Q: What chemical problem does this site pose for a binder?

A: It mixes greasy and charged groups. The target, a SMODS-associating 2TM beta-strand rich effector domain-containing protein from Pseudomonadota, offers tyrosines, an isoleucine and a methionine among acidic side chains, an arginine and exposed backbone. A binder has to cover the nonpolar surfaces while giving partners to the polar groups it takes out of water.

Q: The target sequence is: MNSYVITLLQGSTPIAAWGAVLSTLLAVIKIWEVWRARIRIEVGYNFTSNEHIGNQVIIRNLGATPLIITYWELVWCERKLLRWEQSRSINAEENVEDIKLAGHSSITLSFTEMQHFKTSPAALKGRTIYLRLYLAGRSRPIKRKVYD

The starting binder, an 81-residue miniprotein, is: GELSDAEQESAFLLANAYFANRLIAKLQALLRATPGGPPEERQRWRDKLRRSQAYLRNLRRQASPDDRRIVDRMIAAFEAQ

Modelled complex:
């Protein structure tokens, strides 16, 4: 035990020192538990050039807590000097319904026919595709990169 | 023949405006059909409606002058509801 720790223990009652140690440990455990319960979402993709098969964007709930996605948009964003500029977006009729996404599960969004989009460098023109998700109980959306 | 880049962007924008307009219409119909329904569910539909309307107005801002006239008709229709 280093000199600093020994001095602290000598300067306080044994009960007070024990209480401080236990309180700190319990606080750390609680913070760790909250951290582990936080929302964790991963987004993947599967693109094809065939507009009938289309493109897929895969939303994975990596956390244990079920999520309800109330609304989503697929957005193309371009970095300007000090800001992001959204220049293209897709919305879908399926947004009328909520998506219930269980813990440790995934759902696939499909973009076919008139909503099929090209992903070549020429079509992207330096833009990045993001998925914007609105969750039940939260007012701010979550934004996840899909492809660049 | 092949569409130009501008024609491709116009077609893509108008297609997405069309789908957003259909979403707006569905949400408005749901709200009209359920005036005494569960308040929480109706609030979710109102939030979706507000977001969809904002999306369509954003497409209007991105649209060429000709396409903007088409999108303006869609906006006028949902504002009349």
């Amino acid at each position: 035990m280093n000199s600093y720790v020994i001095t602290l223990l000598q300067g306080s009652t044994p009960i007070a020192a024990w209480g401080a140690v236990l309180s700190t440990l319990l606080a750390v455990i609680k913070i760790w538990e909250v951290w582990r319960a936080r929302i964790r979402i991963e987004v993947g993709y599967n693109f094809t050039s065939n507009e009938h098969i289309g493109n897929q964007v895969i939303i994975r709930n990596l956390g244990a807590t079920p999520l309800i996605i109330t609304y989503w948009e697929l957005v193309w964003c371009e970095r300007k000097l000090l800001r992001w500029e959204q220049s293209r977006s897709i919305n879908a009729e399926e947004n009328v319904e909520d998506i219930k996404l269980a813990g440790h599960s995934s759902i696939t969004l499909s973009f076919t026919e008139m909503q099929h989009f090209k992903t070549s460098p020429a079509a992207l023109k330096g833009r990045t595709i993001y998925l914007r998700l609105y969750l039940a109980g939260r007012s701010r959306p979550i934004k996840r990169k899909v492809y660049d | 023949g092949e569409l130009s880049d501008a024609e491709q962007e116009s077609a893509f924008l108008l297609a997405n405006a069309y789908f957003a307009n259909r979403l707006i219409a569905k949400l408005q119909a749901l709200l009209r059909a359920t005036p005494g329904g569960p308040p929480e569910e109706r609030q979710r539909w109102r939030d979706k409606l507000r977001r969809s309307q904002a999306y369509l107005r954003n497409l209007r801002r991105q649209a060429s002058p000709d396409d903007r006239r088409i999108v303006d008709r869609m906006i006028a229709a949902f504002e009349a509801q």

How do they meet?

A: Every structure and outcome here is a computed prediction, untested by experiment. The binder's first helix runs past target Arg88, Ile90, Glu93 and the loop from Met114 to Phe117. Its second helix meets target Tyr71, Ser89, Asp98 and Tyr134. Each candidate is compared with the parent sequence, meaning the best design so far.

Q: How would binding shift if the binder took on N16L?

A: It would likely weaken sharply. Binder Asn16 rests against target Ile90 and hydrogen-bonds to Gln115, and with leucine no reliable complex is predicted. Leucine is similar in size but cannot make that bond, which suggests the amide matters.

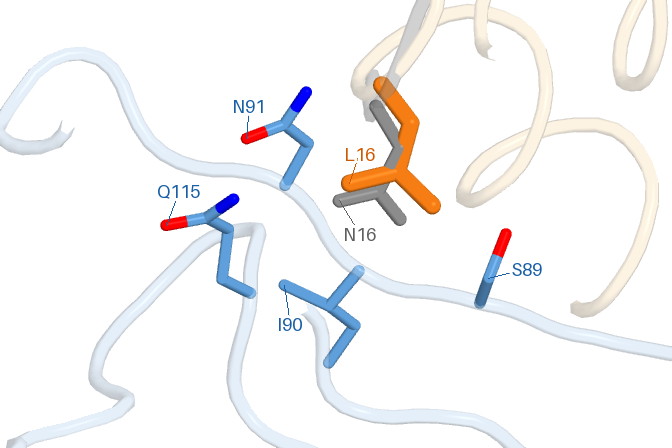
N16L laid onto the parent's pose, with the old side chain gray, the new one orange, and target Ser89, Ile90, Asn91 and Gln115 blue. Throughout, dashed lines are the polar contacts of just the one model drawn; the description keeps to bonds found in a majority of the models.

Q: How would you describe the impact of F19Y+L23M?

A: Strongly negative, most likely. Binder Tyr19 keeps target Gln115 but loses Met114, while Met23 trades target Glu93 for Tyr71 and stays against Asn95 and Val96. Binder Ser52 also loses its hydrogen bond to target Tyr71. Either change could be responsible.

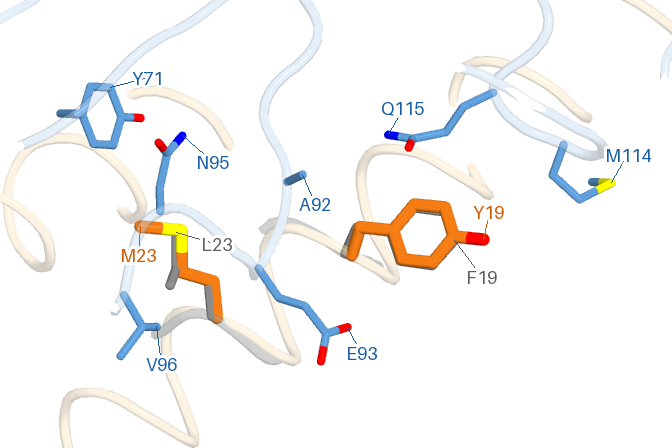
F19Y+L23M with target Tyr71, Glu93, Asn95, Val96, Met114 and Gln115.

Q: Does F12W improve recognition of the target?

A: No, predicted recognition worsens. Binder Phe12 nestles among target Arg88, Ile90, Gln115 and Phe117. Tryptophan gains a hydrogen bond to the target's His116 backbone but leaves Gln115 and Phe117, and binder Asn16 comes off target Ile90. The larger ring seems to fit less well.

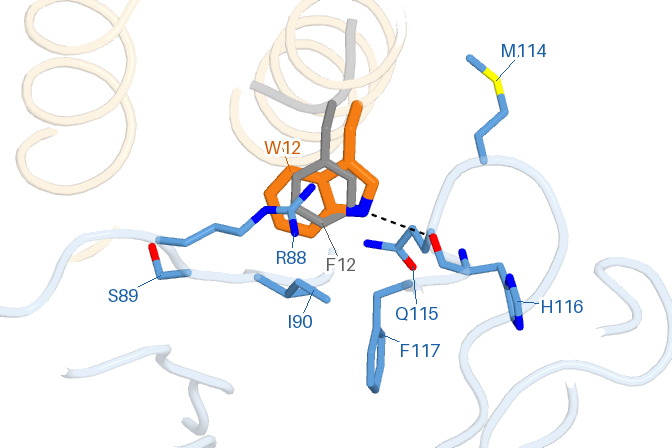
F12W among target Arg88, Ile90, Gln115, His116 and Phe117.

Q: Does the F12H+Y55F candidate bind more tightly or more loosely than the parent sequence?

A: More loosely, by prediction. Binder His12 only grazes target His116, giving up the phenylalanine's contacts. On the second helix, Phe55 loses the tyrosine's hydrogen bonds to the backbone of target Ser89 and Asn91, and lies against Glu73, Ser87, Ser89 and Ile90. Binder Asn16 and Lys48 lose their bonds to target Gln115 and Thr70, respectively. This candidate alone cannot separate the two changes.

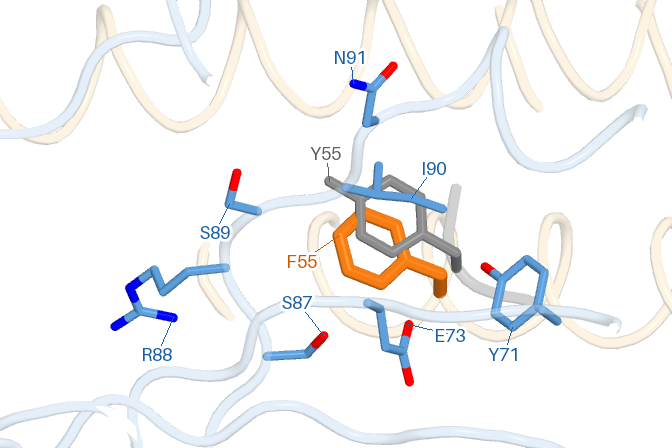
Y55F beside target Glu73, Ser87, Ser89, Ile90 and Asn91.

Q: Is binding better after K26H, or not?

A: It is predicted to be worse. Lys26, on the binder's first helix, forms a salt bridge with target Glu93. Histidine, shorter and mostly neutral, touches target Val96 instead, and binder Lys48 loses its bond to the target's Thr70 backbone. The missing charge pair is a plausible cause.

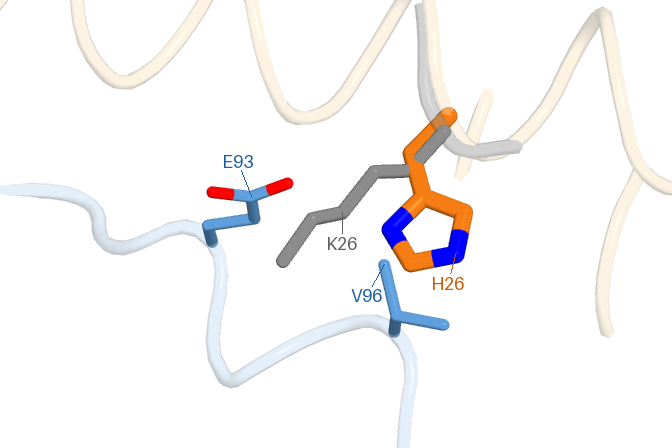
K26H with target Glu93 and Val96.

Q: What would happen to binding with A15Y+L27H?

A: It would probably weaken greatly. On the binder's first helix, Ala15 sits against target Met114 and Leu27 just brushes target Val96. The candidate has no dependable placement on the target. Tyrosine may be too bulky for the alanine's space, but the histidine could also contribute.

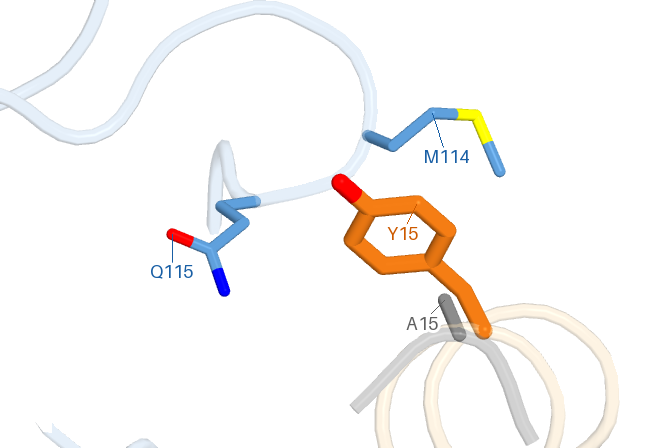
A15Y beside target Met114 and Gln115.

Q: What is the impact of A15N?

A: Negative, most likely. Binder Asn15 still meets target Met114, but its neighbours Phe12 and Asn16 both lose hold of target Gln115. A side chain larger than alanine may disturb how the helix sits against this loop.

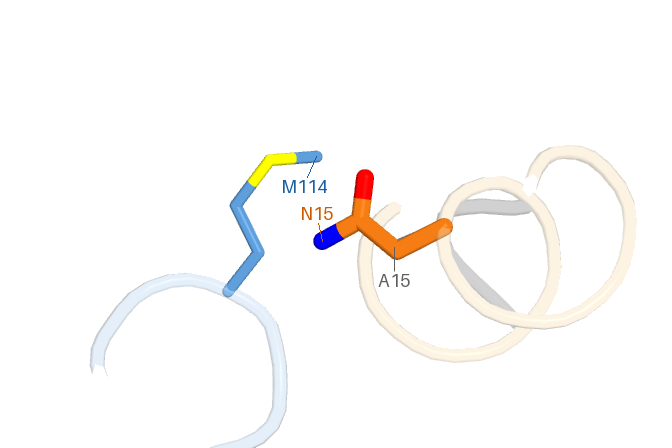
A15N beside target Met114.

Q: Does L27F confer improved recognition?

A: No, modelled recognition is far worse, with no convincing bound arrangement. Binder Leu27 hardly reaches target Val96, so its interface contacts do not explain the loss. The ring might crowd the target or upset the binder's own packing.

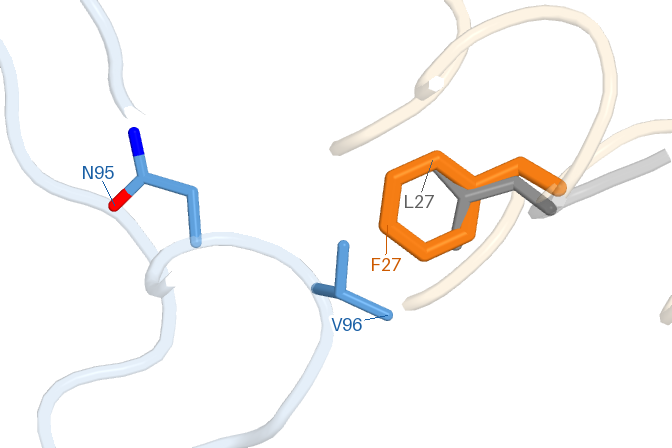
L27F near target Asn95 and Val96.

Q: Is binding tighter or looser with L23I+R44K?

A: Much looser, the prediction suggests. Binder Leu23 lies against target Glu93, Asn95 and Val96, and Arg44, on the second helix, pairs with target Asp98. Both changes look conservative, yet no reliable complex emerges. Branching nearer the backbone at 23 or shorter reach at 44 could be to blame.

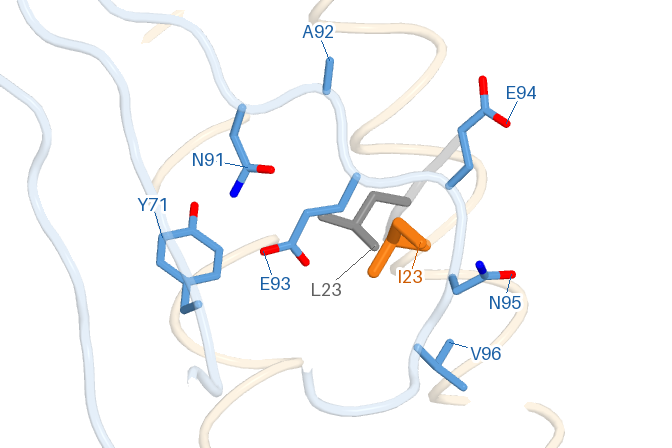
L23I with target Tyr71, Glu93, Asn95 and Val96.

Q: Is binding better after K26A+Q62R?

A: No, it is expected to be far worse, and the binder's placement becomes uncertain. Alanine cannot keep binder Lys26's salt bridge to target Glu93. Binder Gln62 only skims target Gln86, Ser87 and Arg88, and arginine there would bring like charges close. Either effect could contribute.

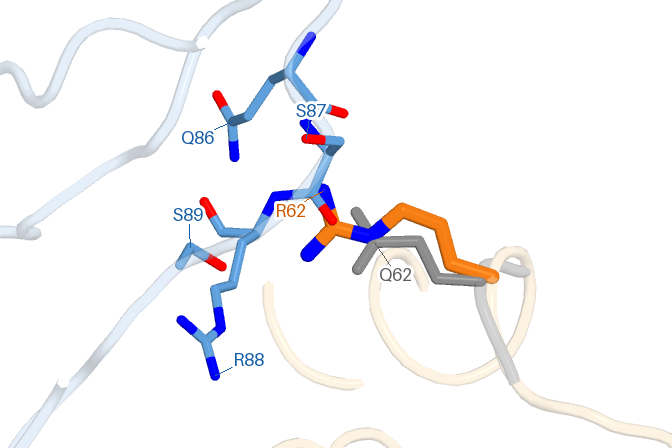
Q62R laid onto the parent's pose, with target Gln86, Ser87, Arg88 and Ser89.

Q: How would binding shift with Y55H?

A: It would probably stay about the same, so the parent sequence is kept. Binder His55 covers target Ser89, Ile90 and Asn91 as tyrosine does, with a hydrogen bond to Ser89 but none to Asn91. That bond to Asn91 appears dispensable.

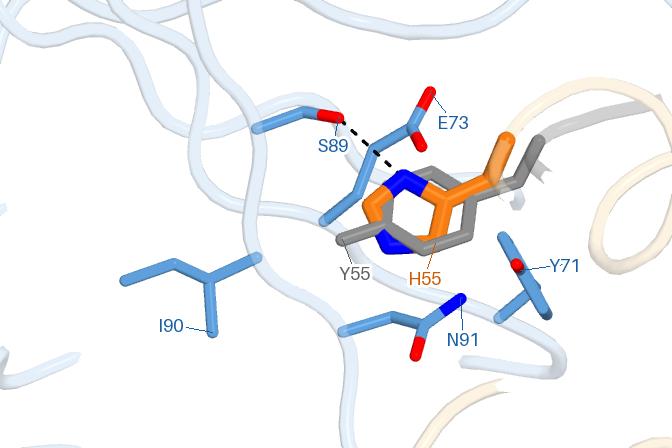
Y55H over target Ser89, Ile90 and Asn91.

Q: How would you describe the impact of Y55F alone?

A: Positive, most likely, and this candidate becomes the parent sequence. Binder Phe55 stays against target Ser89, Ile90 and Asn91 and adds Glu73. The tyrosine's backbone hydrogen bonds go, as does the bond from binder Ser52 to target Tyr71. Perhaps a polar group on this ring does not repay the cost of leaving water. The result also points to F12H as the liability in F12H+Y55F.

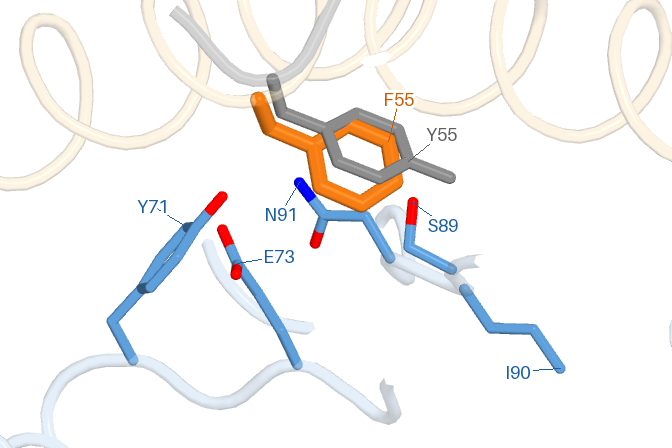
Y55F with target Tyr71, Glu73, Ser89, Ile90 and Asn91.

Q: Does adding R51M+Q62E improve recognition?

A: No, computed recognition worsens. Binder Met51 touches target Tyr71 and Tyr134, as arginine does. In this parent sequence, binder Gln62 hydrogen-bonds to the backbone of target Gln86; glutamate bonds to the Arg88 backbone instead, staying beside Ser87. The contacts do not reveal which change is costly.

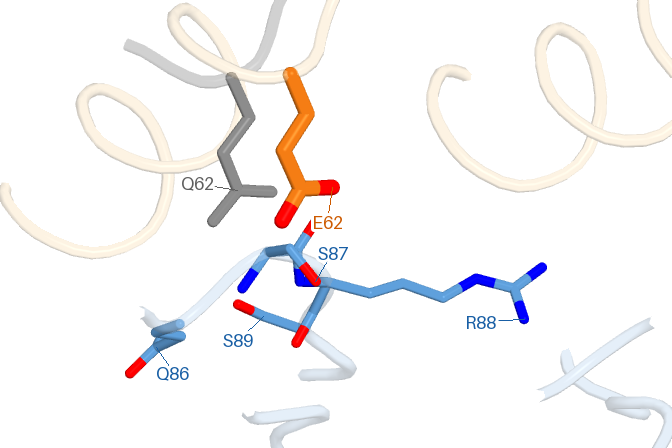
Q62E along target Gln86, Ser87, Arg88 and Ser89.

Q: Does the R51Y candidate bind more tightly or more loosely than the parent sequence?

A: More tightly, by prediction, so R51Y is carried forward with Y55F. Binder position 51 keeps the same partners, target Tyr71 and Tyr134. A rigid aromatic ring may match those rings better than the flexible chain of arginine or methionine.

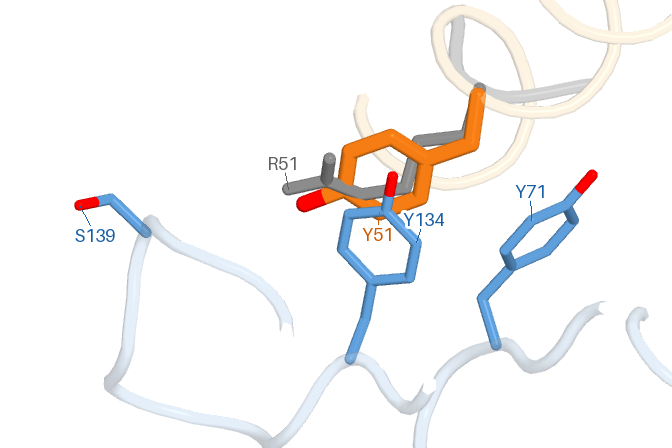
R51Y with target Tyr71, Tyr134 and Ser139.

Q: Is binding better after E9H+R44K, or not?

A: It is predicted to be much worse. Glu9, early in the binder's first helix, forms a salt bridge with target Arg88, which histidine scarcely reaches. Binder Lys44 preserves the bridge to target Asp98. Hydrogen bonds also vanish from binder Asn16 to target Gln115 and from binder Lys48 to the target's Glu97 backbone. The lost bridge casts suspicion on E9H, though R44K is not cleared.

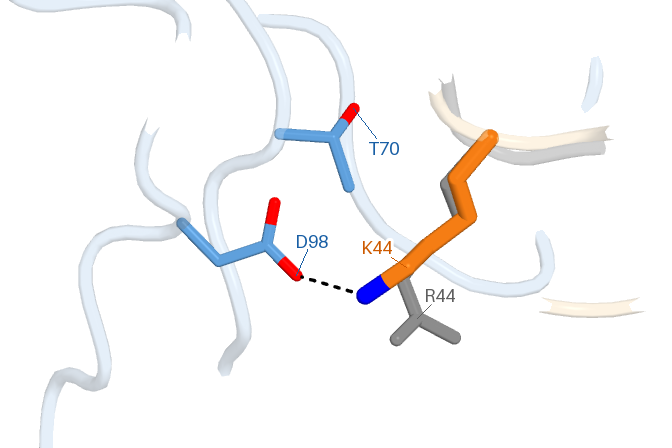
R44K with target Thr70 and Asp98.

Q: How would binding shift if the binder took on N16Y?

A: It would likely weaken severely, with no trustworthy complex predicted. A large ring replaces the small amide that binder Asn16 fits against target Ile90 and Gln115. Together with N16L, this suggests the position needs both compactness and hydrogen bonding.

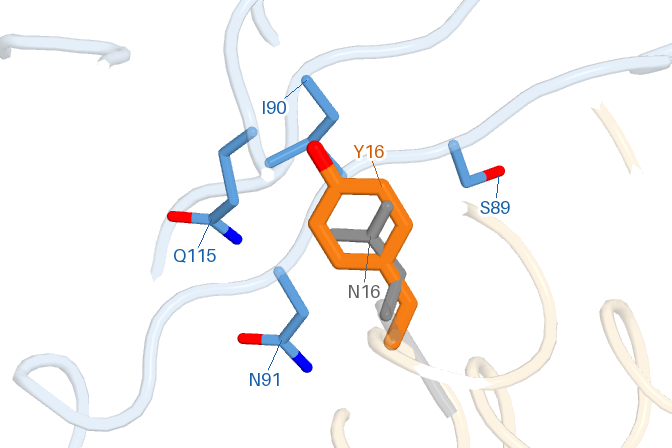
N16Y laid onto the parent's pose, with target Ser89, Ile90, Asn91 and Gln115.

Q: What impact does S52I have?

A: A large negative one, most likely. Binder Ser52 makes only glancing contact with target Tyr71 and Asn91, and isoleucine presses against both. On the binder's other helix, Asn16 switches its bond from target Gln115 to the Asn91 backbone, Ala15 leaves target Met114, and Leu23 leaves target Glu93. The extra bulk may lever that helix out of place.

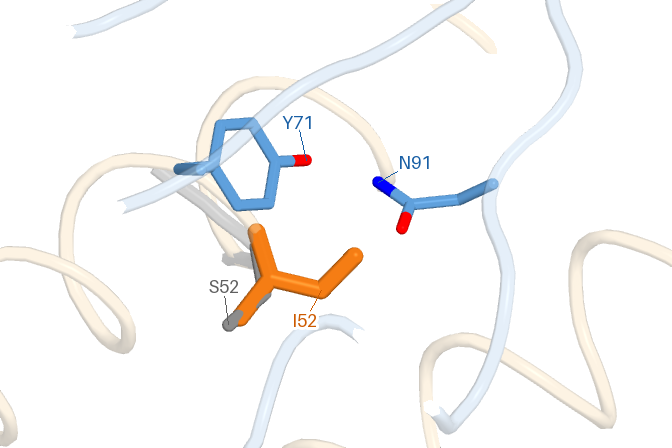
S52I beside target Tyr71 and Asn91.

Q: Does N58D+Q62H confer improved recognition?

A: Yes, predicted recognition improves, and both changes are kept. On the binder's second helix, Asn58 only brushes target Gln86 and Ser89, whereas aspartate hydrogen-bonds to Gln86. Binder His62 retains the bond to that residue's backbone and now leans on Gln86 as well as Ser87. Binder Phe19 also regains contact with target Met114. A fuller hold on Gln86 may explain the gain, but neither change can be credited alone.

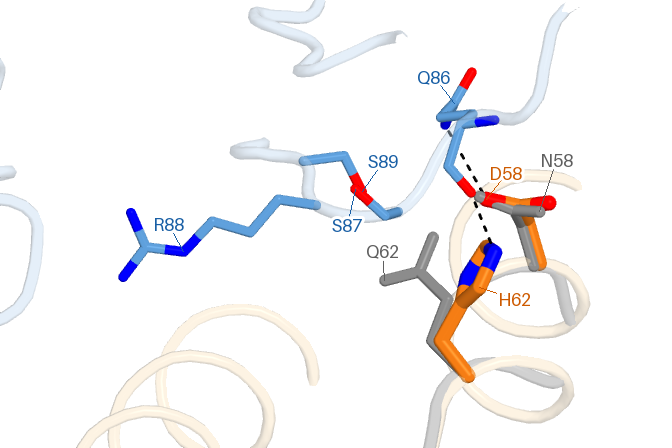
N58D+Q62H along target Gln86, Ser87, Arg88 and Ser89.

Q: Which design comes out best overall?

A: The one carrying R51Y+Y55F+N58D+Q62H, all on the second helix. It is predicted to bind far better than the starting design, with a confidently modelled interface.

Its sequence is: GELSDAEQESAFLLANAYFANRLIAKLQALLRATPGGPPEERQRWRDKLRYSQAFLRDLRRHASPDDRRIVDRMIAAFEAQ

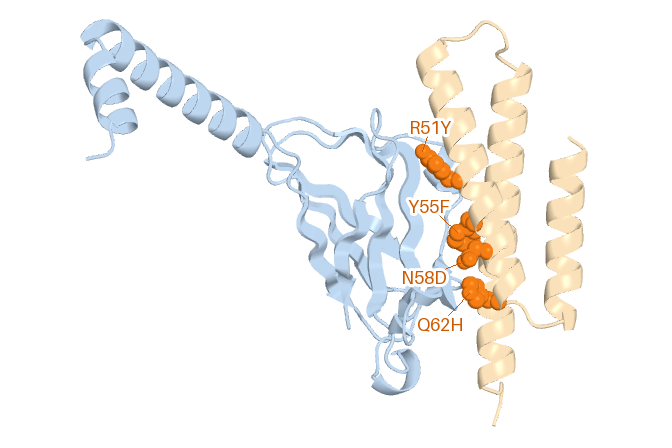
The whole final complex, with the target pale blue, the binder pale orange, and side chains that differ from the start as orange spheres.

Q: What does this target want from a binder?

A: On the binder's first helix, the predictions favor a close fit to target Ile90 and the Met114 to Phe117 loop: phenylalanine at 12, a tiny alanine at 15 and a hydrogen-bonding asparagine at 16. Nonpolar Phe19 and Leu23 extend that surface, though they are only altered in pairs of changes. Complementary charges surround it, with binder Glu9 facing target Arg88, binder Arg22 and Lys26 facing target Glu93, and binder Arg44 and Lys48 facing target Asp98. Lys48 also bonds to exposed target backbone.

On the second helix, they favor tyrosine at 51 against target Tyr71 and Tyr134, phenylalanine at 55 over target Ser89 to Asn91, and aspartate at 58 together with histidine at 62 beside target Gln86. They argue against adding bulk at binder positions 12, 15, 16, 27 or 52, giving up the salt bridges, or gaining a local contact at the expense of the bond between binder Asn16 and target Gln115.